Reading the interface of a minibinder for the protease Prp

The target is the ribosomal processing cysteine protease Prp from endosymbiont GvMRE of Glomus versiforme, or possibly one domain of it: MIKVFYRLHENKKQFKYIKIQGHANSAPKGKDLVCAGISAIVNGVINFLQENYAEFCQISVLPAEIIINCSASNNKNLQLCLQMFFFQLKNVALSYPQYFQFFEKSGNLGNF

The starting binder has 64 residues: QFYFDIFNPNFSPKTKKRLLKNTLSRLRDEAKAGDKEAAEKFKEYLQMAKDNGFTEVYDEFKNQ

Computed backbone of the complex, before any changes:
Amino acid sequence: MIKVFYRLHENKKQFKYIKIQGHANSAPKGKDLVCAGISAIVNGVINFLQENYAEFCQISVLPAEIIINCSASNNKNLQLCLQMFFFQLKNVALSYPQYFQFFEKSGNLGNF
Amino acid sequence: QFYFDIFNPNFSPKTKKRLLKNTLSRLRDEAKAGDKEAAEKFKEYLQMAKDNGFTEVYDEFKNQ
Repeated sequence: MIKVFYRLHENKKQFKYIKIQGHANSAPKGKDLVCAGISAIVNGVINFLQENYAEFCQISVLPAEIIINCSASNNKNLQLCLQMFFFQLKNVALSYPQYFQFFEKSGNLGNF
Repeated sequence: QFYFDIFNPNFSPKTKKRLLKNTLSRLRDEAKAGDKEAAEKFKEYLQMAKDNGFTEVYDEFKNQ
């Protein structure tokens, strides 16, 4: 199961936070096309954002977990990139709904 | 299964350094909050920074 956790700013359009974790398990290791597709999308956005918007977002990377934290910024161009990225994730999920869960989170990252 | 690698050859050295710093900082904070798996991963990623030539990052975090 691929889990996408996201938090929106008060305007309900802009992202504060996107976390992607888990596994599709759609095929044996090395043959999972859903994971391969998502990995390509996510690696591309990591590279683009850290090359062009590093001052507006902080990205952490573990083998099965990515966090994009942009809670301190509402830069319009960054947010357009995040909207495109989110739509790409949703588009894959339309084809493979059994492998995805999307969760909107309330509050900020520091609420424990 | 996802495969996300900080040392992806398509990432510039500057981007790899940013990702390493952010990931180590997050793992450190989680370890201080009692996450034993995060503590183990912190040590692993700190060693990987050293092994991949990011000695500035290693030196920054080695005493944390």

The site spans a helical stretch of the target from C35 to A54 and the strands from Q58 to I67, which turn at P63 and A64. The binder lays its N-terminal loop across this surface, follows it with helix 1, and touches target L62 with helix 2. All structures and binding effects here are computed, and none has been measured. Each design is compared with the parent sequence, the best one up to that point.

The first design carries Q1→S, F2→L and F11→Y, and predicted binding is stronger. Binder S1 gives up the glutamine's contact with target H23. L2 keeps the phenylalanine's contacts with target G22 and I38, trading I20 and Q21 for I2 and C35. Y11 still rests on target I46 and N47 and adds a hydrogen bond to N43, a plausible benefit of its hydroxyl. The credit cannot be divided, and all three mutations enter the parent sequence.

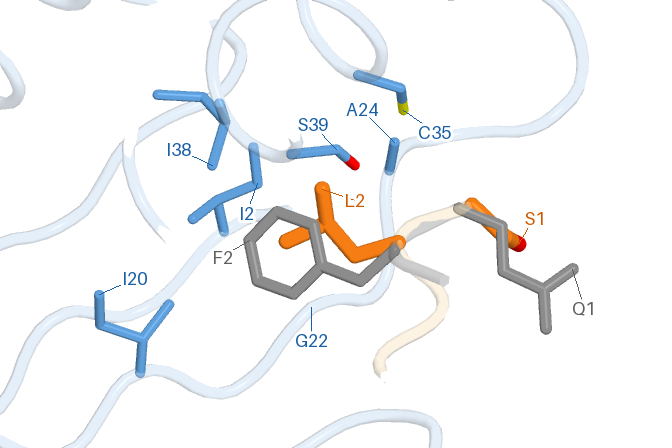
F2→L and Q1→S near target I2, G22, C35 and I38, with old side chains gray, new ones orange and target residues blue. Here and below, any dashes link polar atoms that lie close in one sampled model; only those that persist from model to model count as bonds in the text.

With L2→F, L27→H and Y45→K, predicted binding is much weaker. The restored phenylalanine touches more of the target, but binder F4 loses its packing and backbone hydrogen bond with target P63. H27 still meets target L62, while K45 leaves it. Polar side chains probably make poorer partners for that leucine.

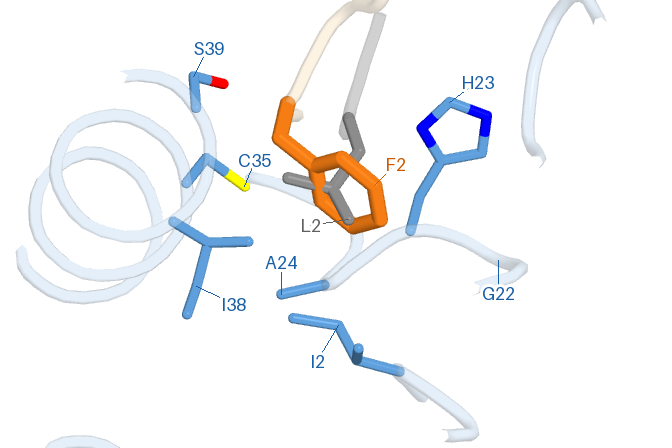
L2→F beside target I2, G22, H23, C35 and I38.

L2→M with R26→E weakens predicted binding. Methionine reaches the same target residues as leucine. Binder R26, however, had a hydrogen bond to target S60, a salt bridge to E65 and packing against I67, and glutamate keeps none of these firmly. The charge reversal is a likely cause, though binder F4 also lets go of target P63.

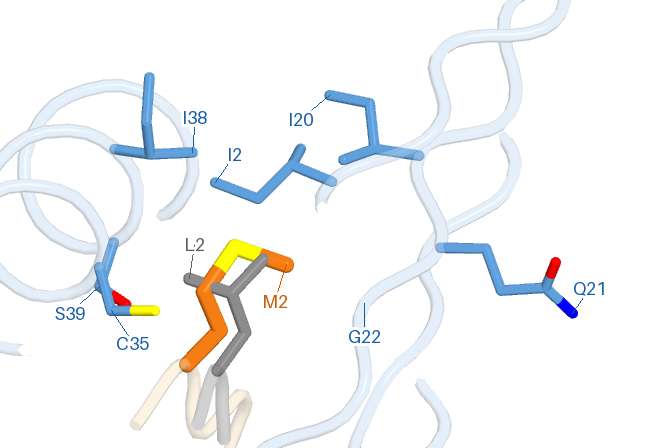
L2→M beside target I2, G22, C35 and I38.

The combination L2→Y, D5→M and R18→P gives much weaker predicted binding. No reliable bound arrangement emerges, so contacts cannot explain it. Proline may disturb helix 1, where binder R18 had bonded to the backbone of target Q50.

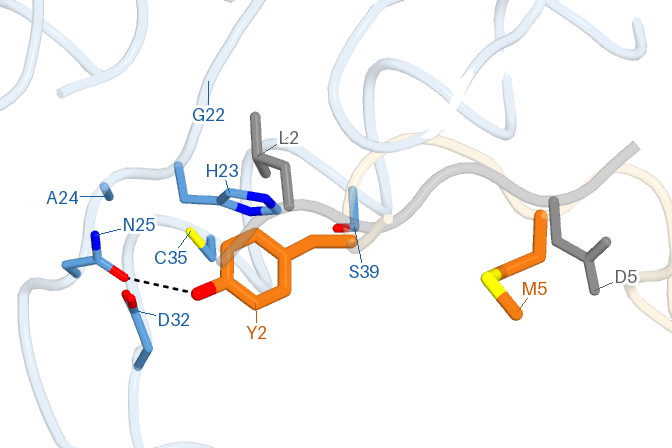
L2→Y and D5→M with target G22, H23, C35 and S39.

Next come N8→Y, S12→E and L27→F, and predicted binding is far weaker. Binder Y8 gains packing on target N43, and F27 stays on L62. But the serine's hydrogen bond to target E51 gives way to two negative charges side by side, and binder T15 loses its own bond to E51. Repulsion is a reasonable suspect.

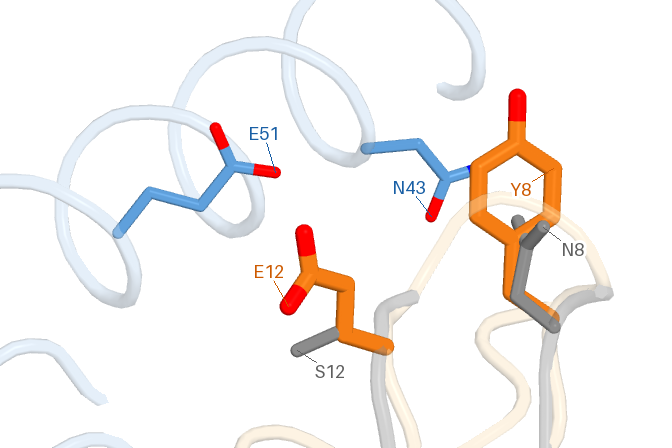
S12→E and N8→Y with target E51 and N43.

For L2→E, F4→Y and R26→A, the prediction is weaker binding. Glutamate abandons the largely nonpolar target patch of I2, C35 and I38. Binder Y4 loses the phenylalanine's contacts with target V42 and P63, and alanine is too short to replace the arginine's bonds. Any of these could contribute.

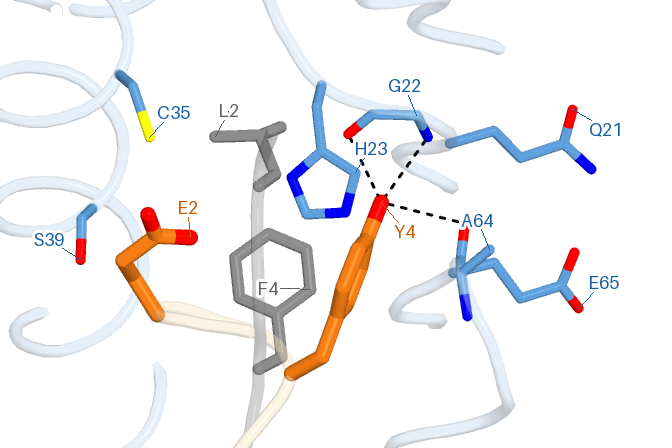
F4→Y and L2→E near target H23, S39, A64 and E65.

Y3→K and Y11→W leave predicted binding about the same. Binder K3 only grazes target P63, where tyrosine had packed. W11 covers target I46 and N47 and bonds to the backbone of N43, suggesting room for a larger ring. The parent sequence is kept.

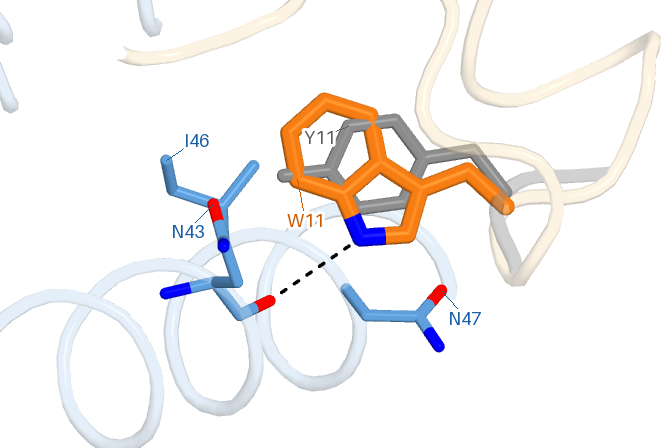
Y11→W against target N43, I46 and N47.

With L2→P, Y3→M and N22→T, predicted binding is stronger. The binder's first residues swap roles. P2 moves to target P63, while M3 takes over the area near C35, touching H23 and S39 too and making backbone hydrogen bonds to S39 and P63. Those bonds may secure the loop. Binder T22 loses the asparagine's bond to the backbone of target I59 but adds packing on S60. All three are carried forward.

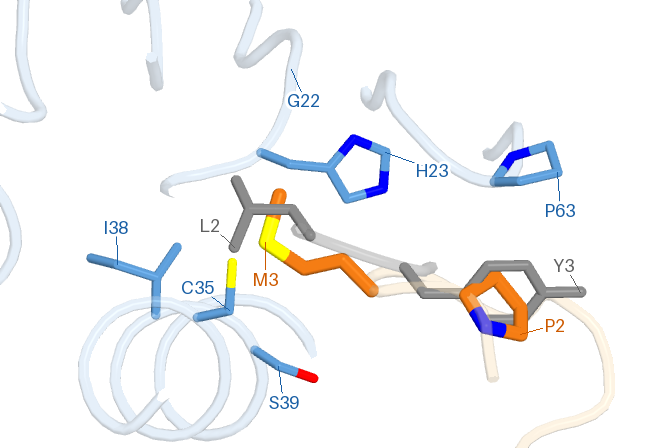
L2→P and Y3→M near target H23, C35, S39 and P63, with the old binder laid onto the new pose.

T15→S, R18→K and Y45→T make no real difference to predicted binding. Binder S15 preserves the hydrogen bond to target E51, and K18 bonds to the backbone of A54 instead of Q50. T45 largely leaves target L62, so the tyrosine there appears dispensable in this combination. The parent sequence stays.

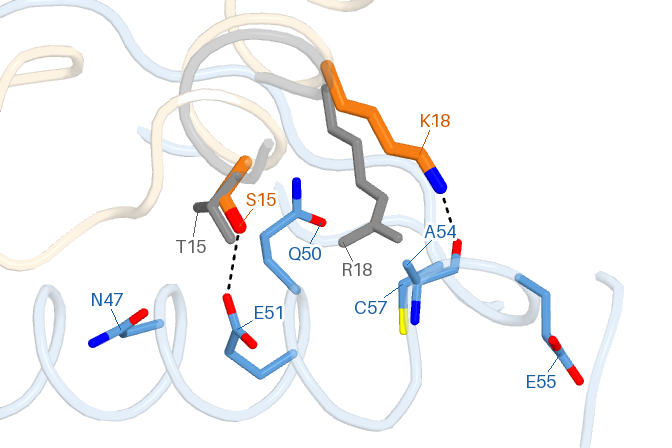
R18→K and T15→S near target Q50, E51 and A54.

Predicted binding for Y11→K, R18→F and T22→L is much weaker. The model finds no convincing placement, leaving the cause open. The mutations remove the binder's ring over target I46 and put hydrophobic side chains at two previously polar positions.

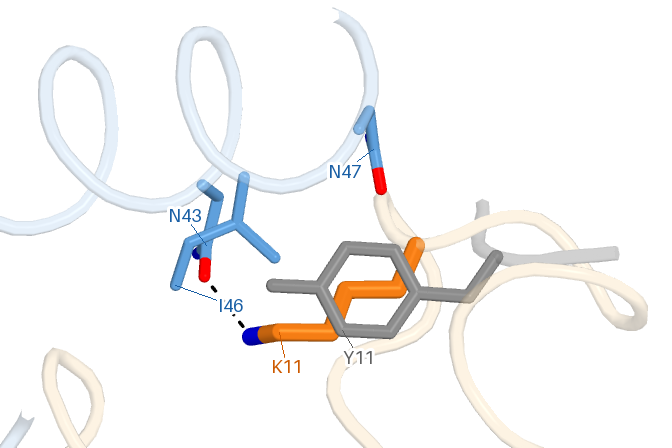
Y11→K with target N43, I46 and N47.

M3→I with T15→E makes predicted binding far weaker. Isoleucine retains the methionine's contacts and backbone bonds. Binder E15, though, replaces a hydrogen bond to target E51 with a like charge, and binder S12 loses its bond there too. As with S12→E, an acid beside E51 looks like the trouble.

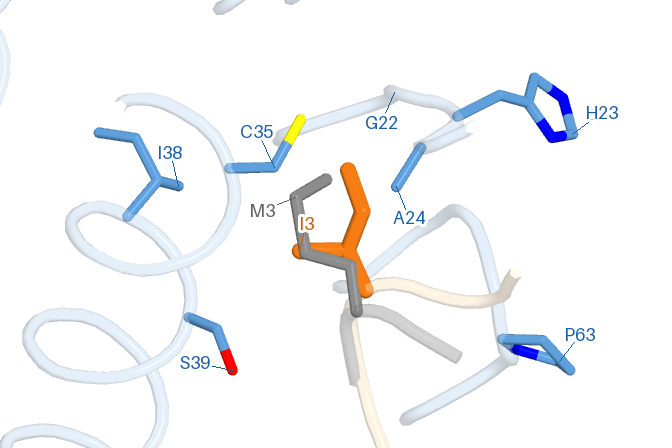
M3→I near target G22, H23, C35, S39 and P63.

The design with Y11→F, S12→E and R26→M has weaker predicted binding. Binder F11 keeps its packing but cannot hydrogen bond to target N43. E12 no longer engages target E51, and M26 lies against S60 and L62 without the salt bridge. Each mutation removes a polar interaction, so the loss may be shared.

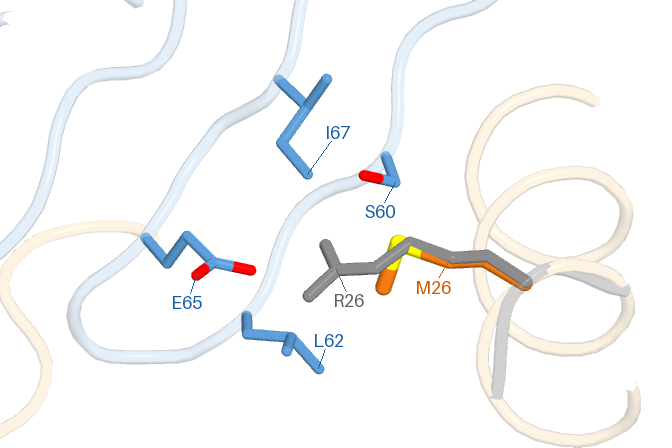
R26→M with target S60, L62, E65 and I67.

N8→S and K41→Y strengthen predicted binding. Where asparagine only brushed target N43, binder S8 hydrogen bonds to it, and binder N10 joins in. On helix 2, Y41 extends the lysine's contact with target L62 to P63, a nonpolar surface that should suit a ring. Either or both may help, and both join the parent sequence.

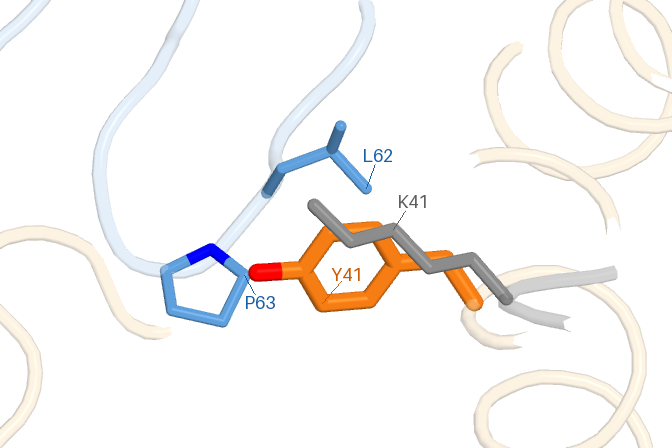
K41→Y against target L62 and P63.

With Y11→R and R18→V, predicted binding is weaker. Binder R11 hydrogen bonds to target N43 and N47 but no longer packs on I46, and V18 falls away from Q50 and A54. Binder S8 and N10 lose their bonds to target N43, and S12 its bond to E51. The arginine's bonds apparently do not cover these losses.

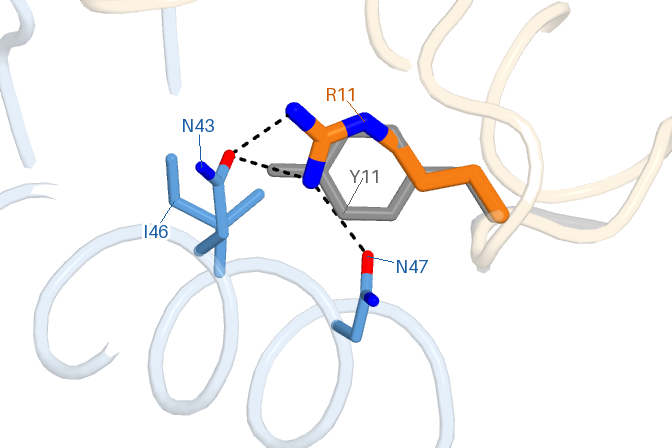
Y11→R with target N43, I46 and N47.

F4→R, E30→I and Y41→L yield much weaker predicted binding. Binder R4 finds backbone oxygens on target G22 and P63 but gives up the phenylalanine's packing on I20 and V42, and a charge probably fits that hydrophobic spot poorly. Binder M3 also slips off target I2 and C35. L41 loses target L62, while position 30 has no lasting contact either way.

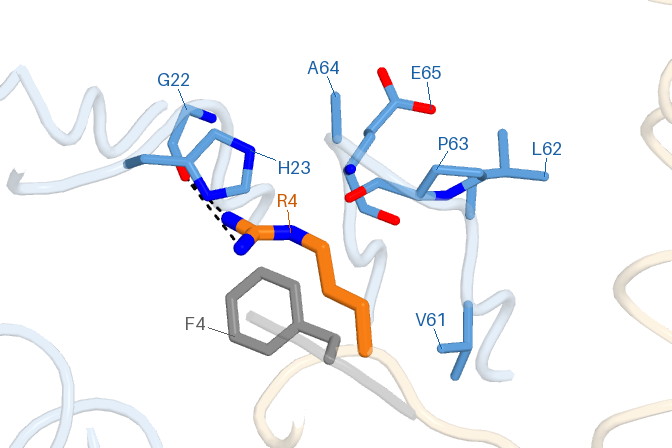
F4→R near target G22, L62, P63 and A64.

For I6→F, S8→L and S25→E, predicted binding is far weaker. Binder F6 still touches target V61, but binder L19 no longer does, which may reflect crowding by the ring. L8 trades the hydrogen bond to target N43 for packing. Position 25 makes no steady contact before or after.

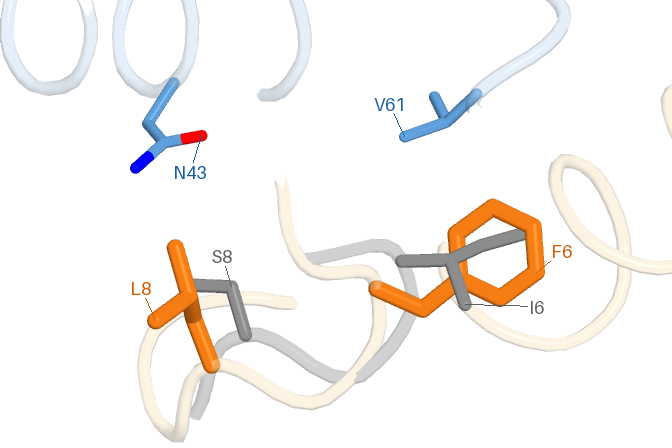
I6→F and S8→L with target V61 and N43.

The best design overall is the one that introduced N8→S and K41→Y: SPMFDIFSPNYSPKTKKRLLKTTLSRLRDEAKAGDKEAAEYFKEYLQMAKDNGFTEVYDEFKNQ

Relative to the start, it carries Q1→S, F2→P, Y3→M, N8→S, F11→Y, N22→T and K41→Y. Its predicted binding is much stronger, and its interface is modelled with confidence.

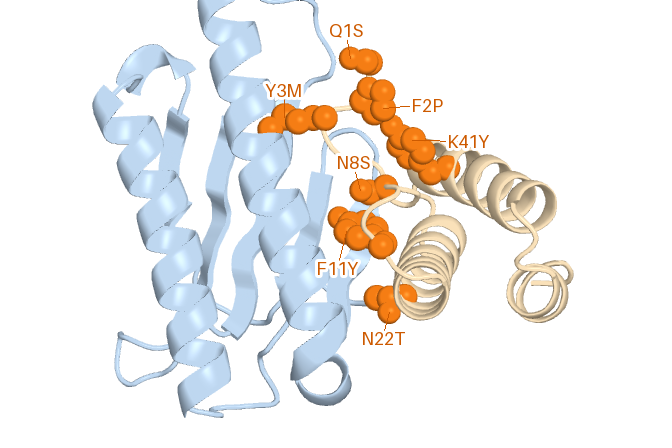
The whole final complex, with the target pale blue, the binder pale orange and side chains that differ from the start as orange spheres.

Since mutations always came in groups, the preferences at single positions are inferences. The predictions favor a hydrophobic start to the binder's loop, with P2 on target P63, M3 against target I2, C35 and I38, and F4 among target I20, V42 and I66, backed by backbone hydrogen bonds to S39 and P63. Aliphatic binder residues I6 and L19 cover target V61, while L27 and the ring of Y41 cover target L62.

Along the target's helix, they favor a small hydrogen-bonding side chain at binder position 8 and an aromatic that can donate a hydrogen bond at 11, both facing target N43. Small hydroxyl residues at binder 12 and 15 suit target E51, and arginine or lysine at 18 reaches target A54. Binder 26 favors arginine, paired with target S60 and E65. The things to avoid, by these predictions, are acids near target E51, a charge in place of the ring at binder 4 or 11, bulky side chains at 8, and loss of the arginine at 26.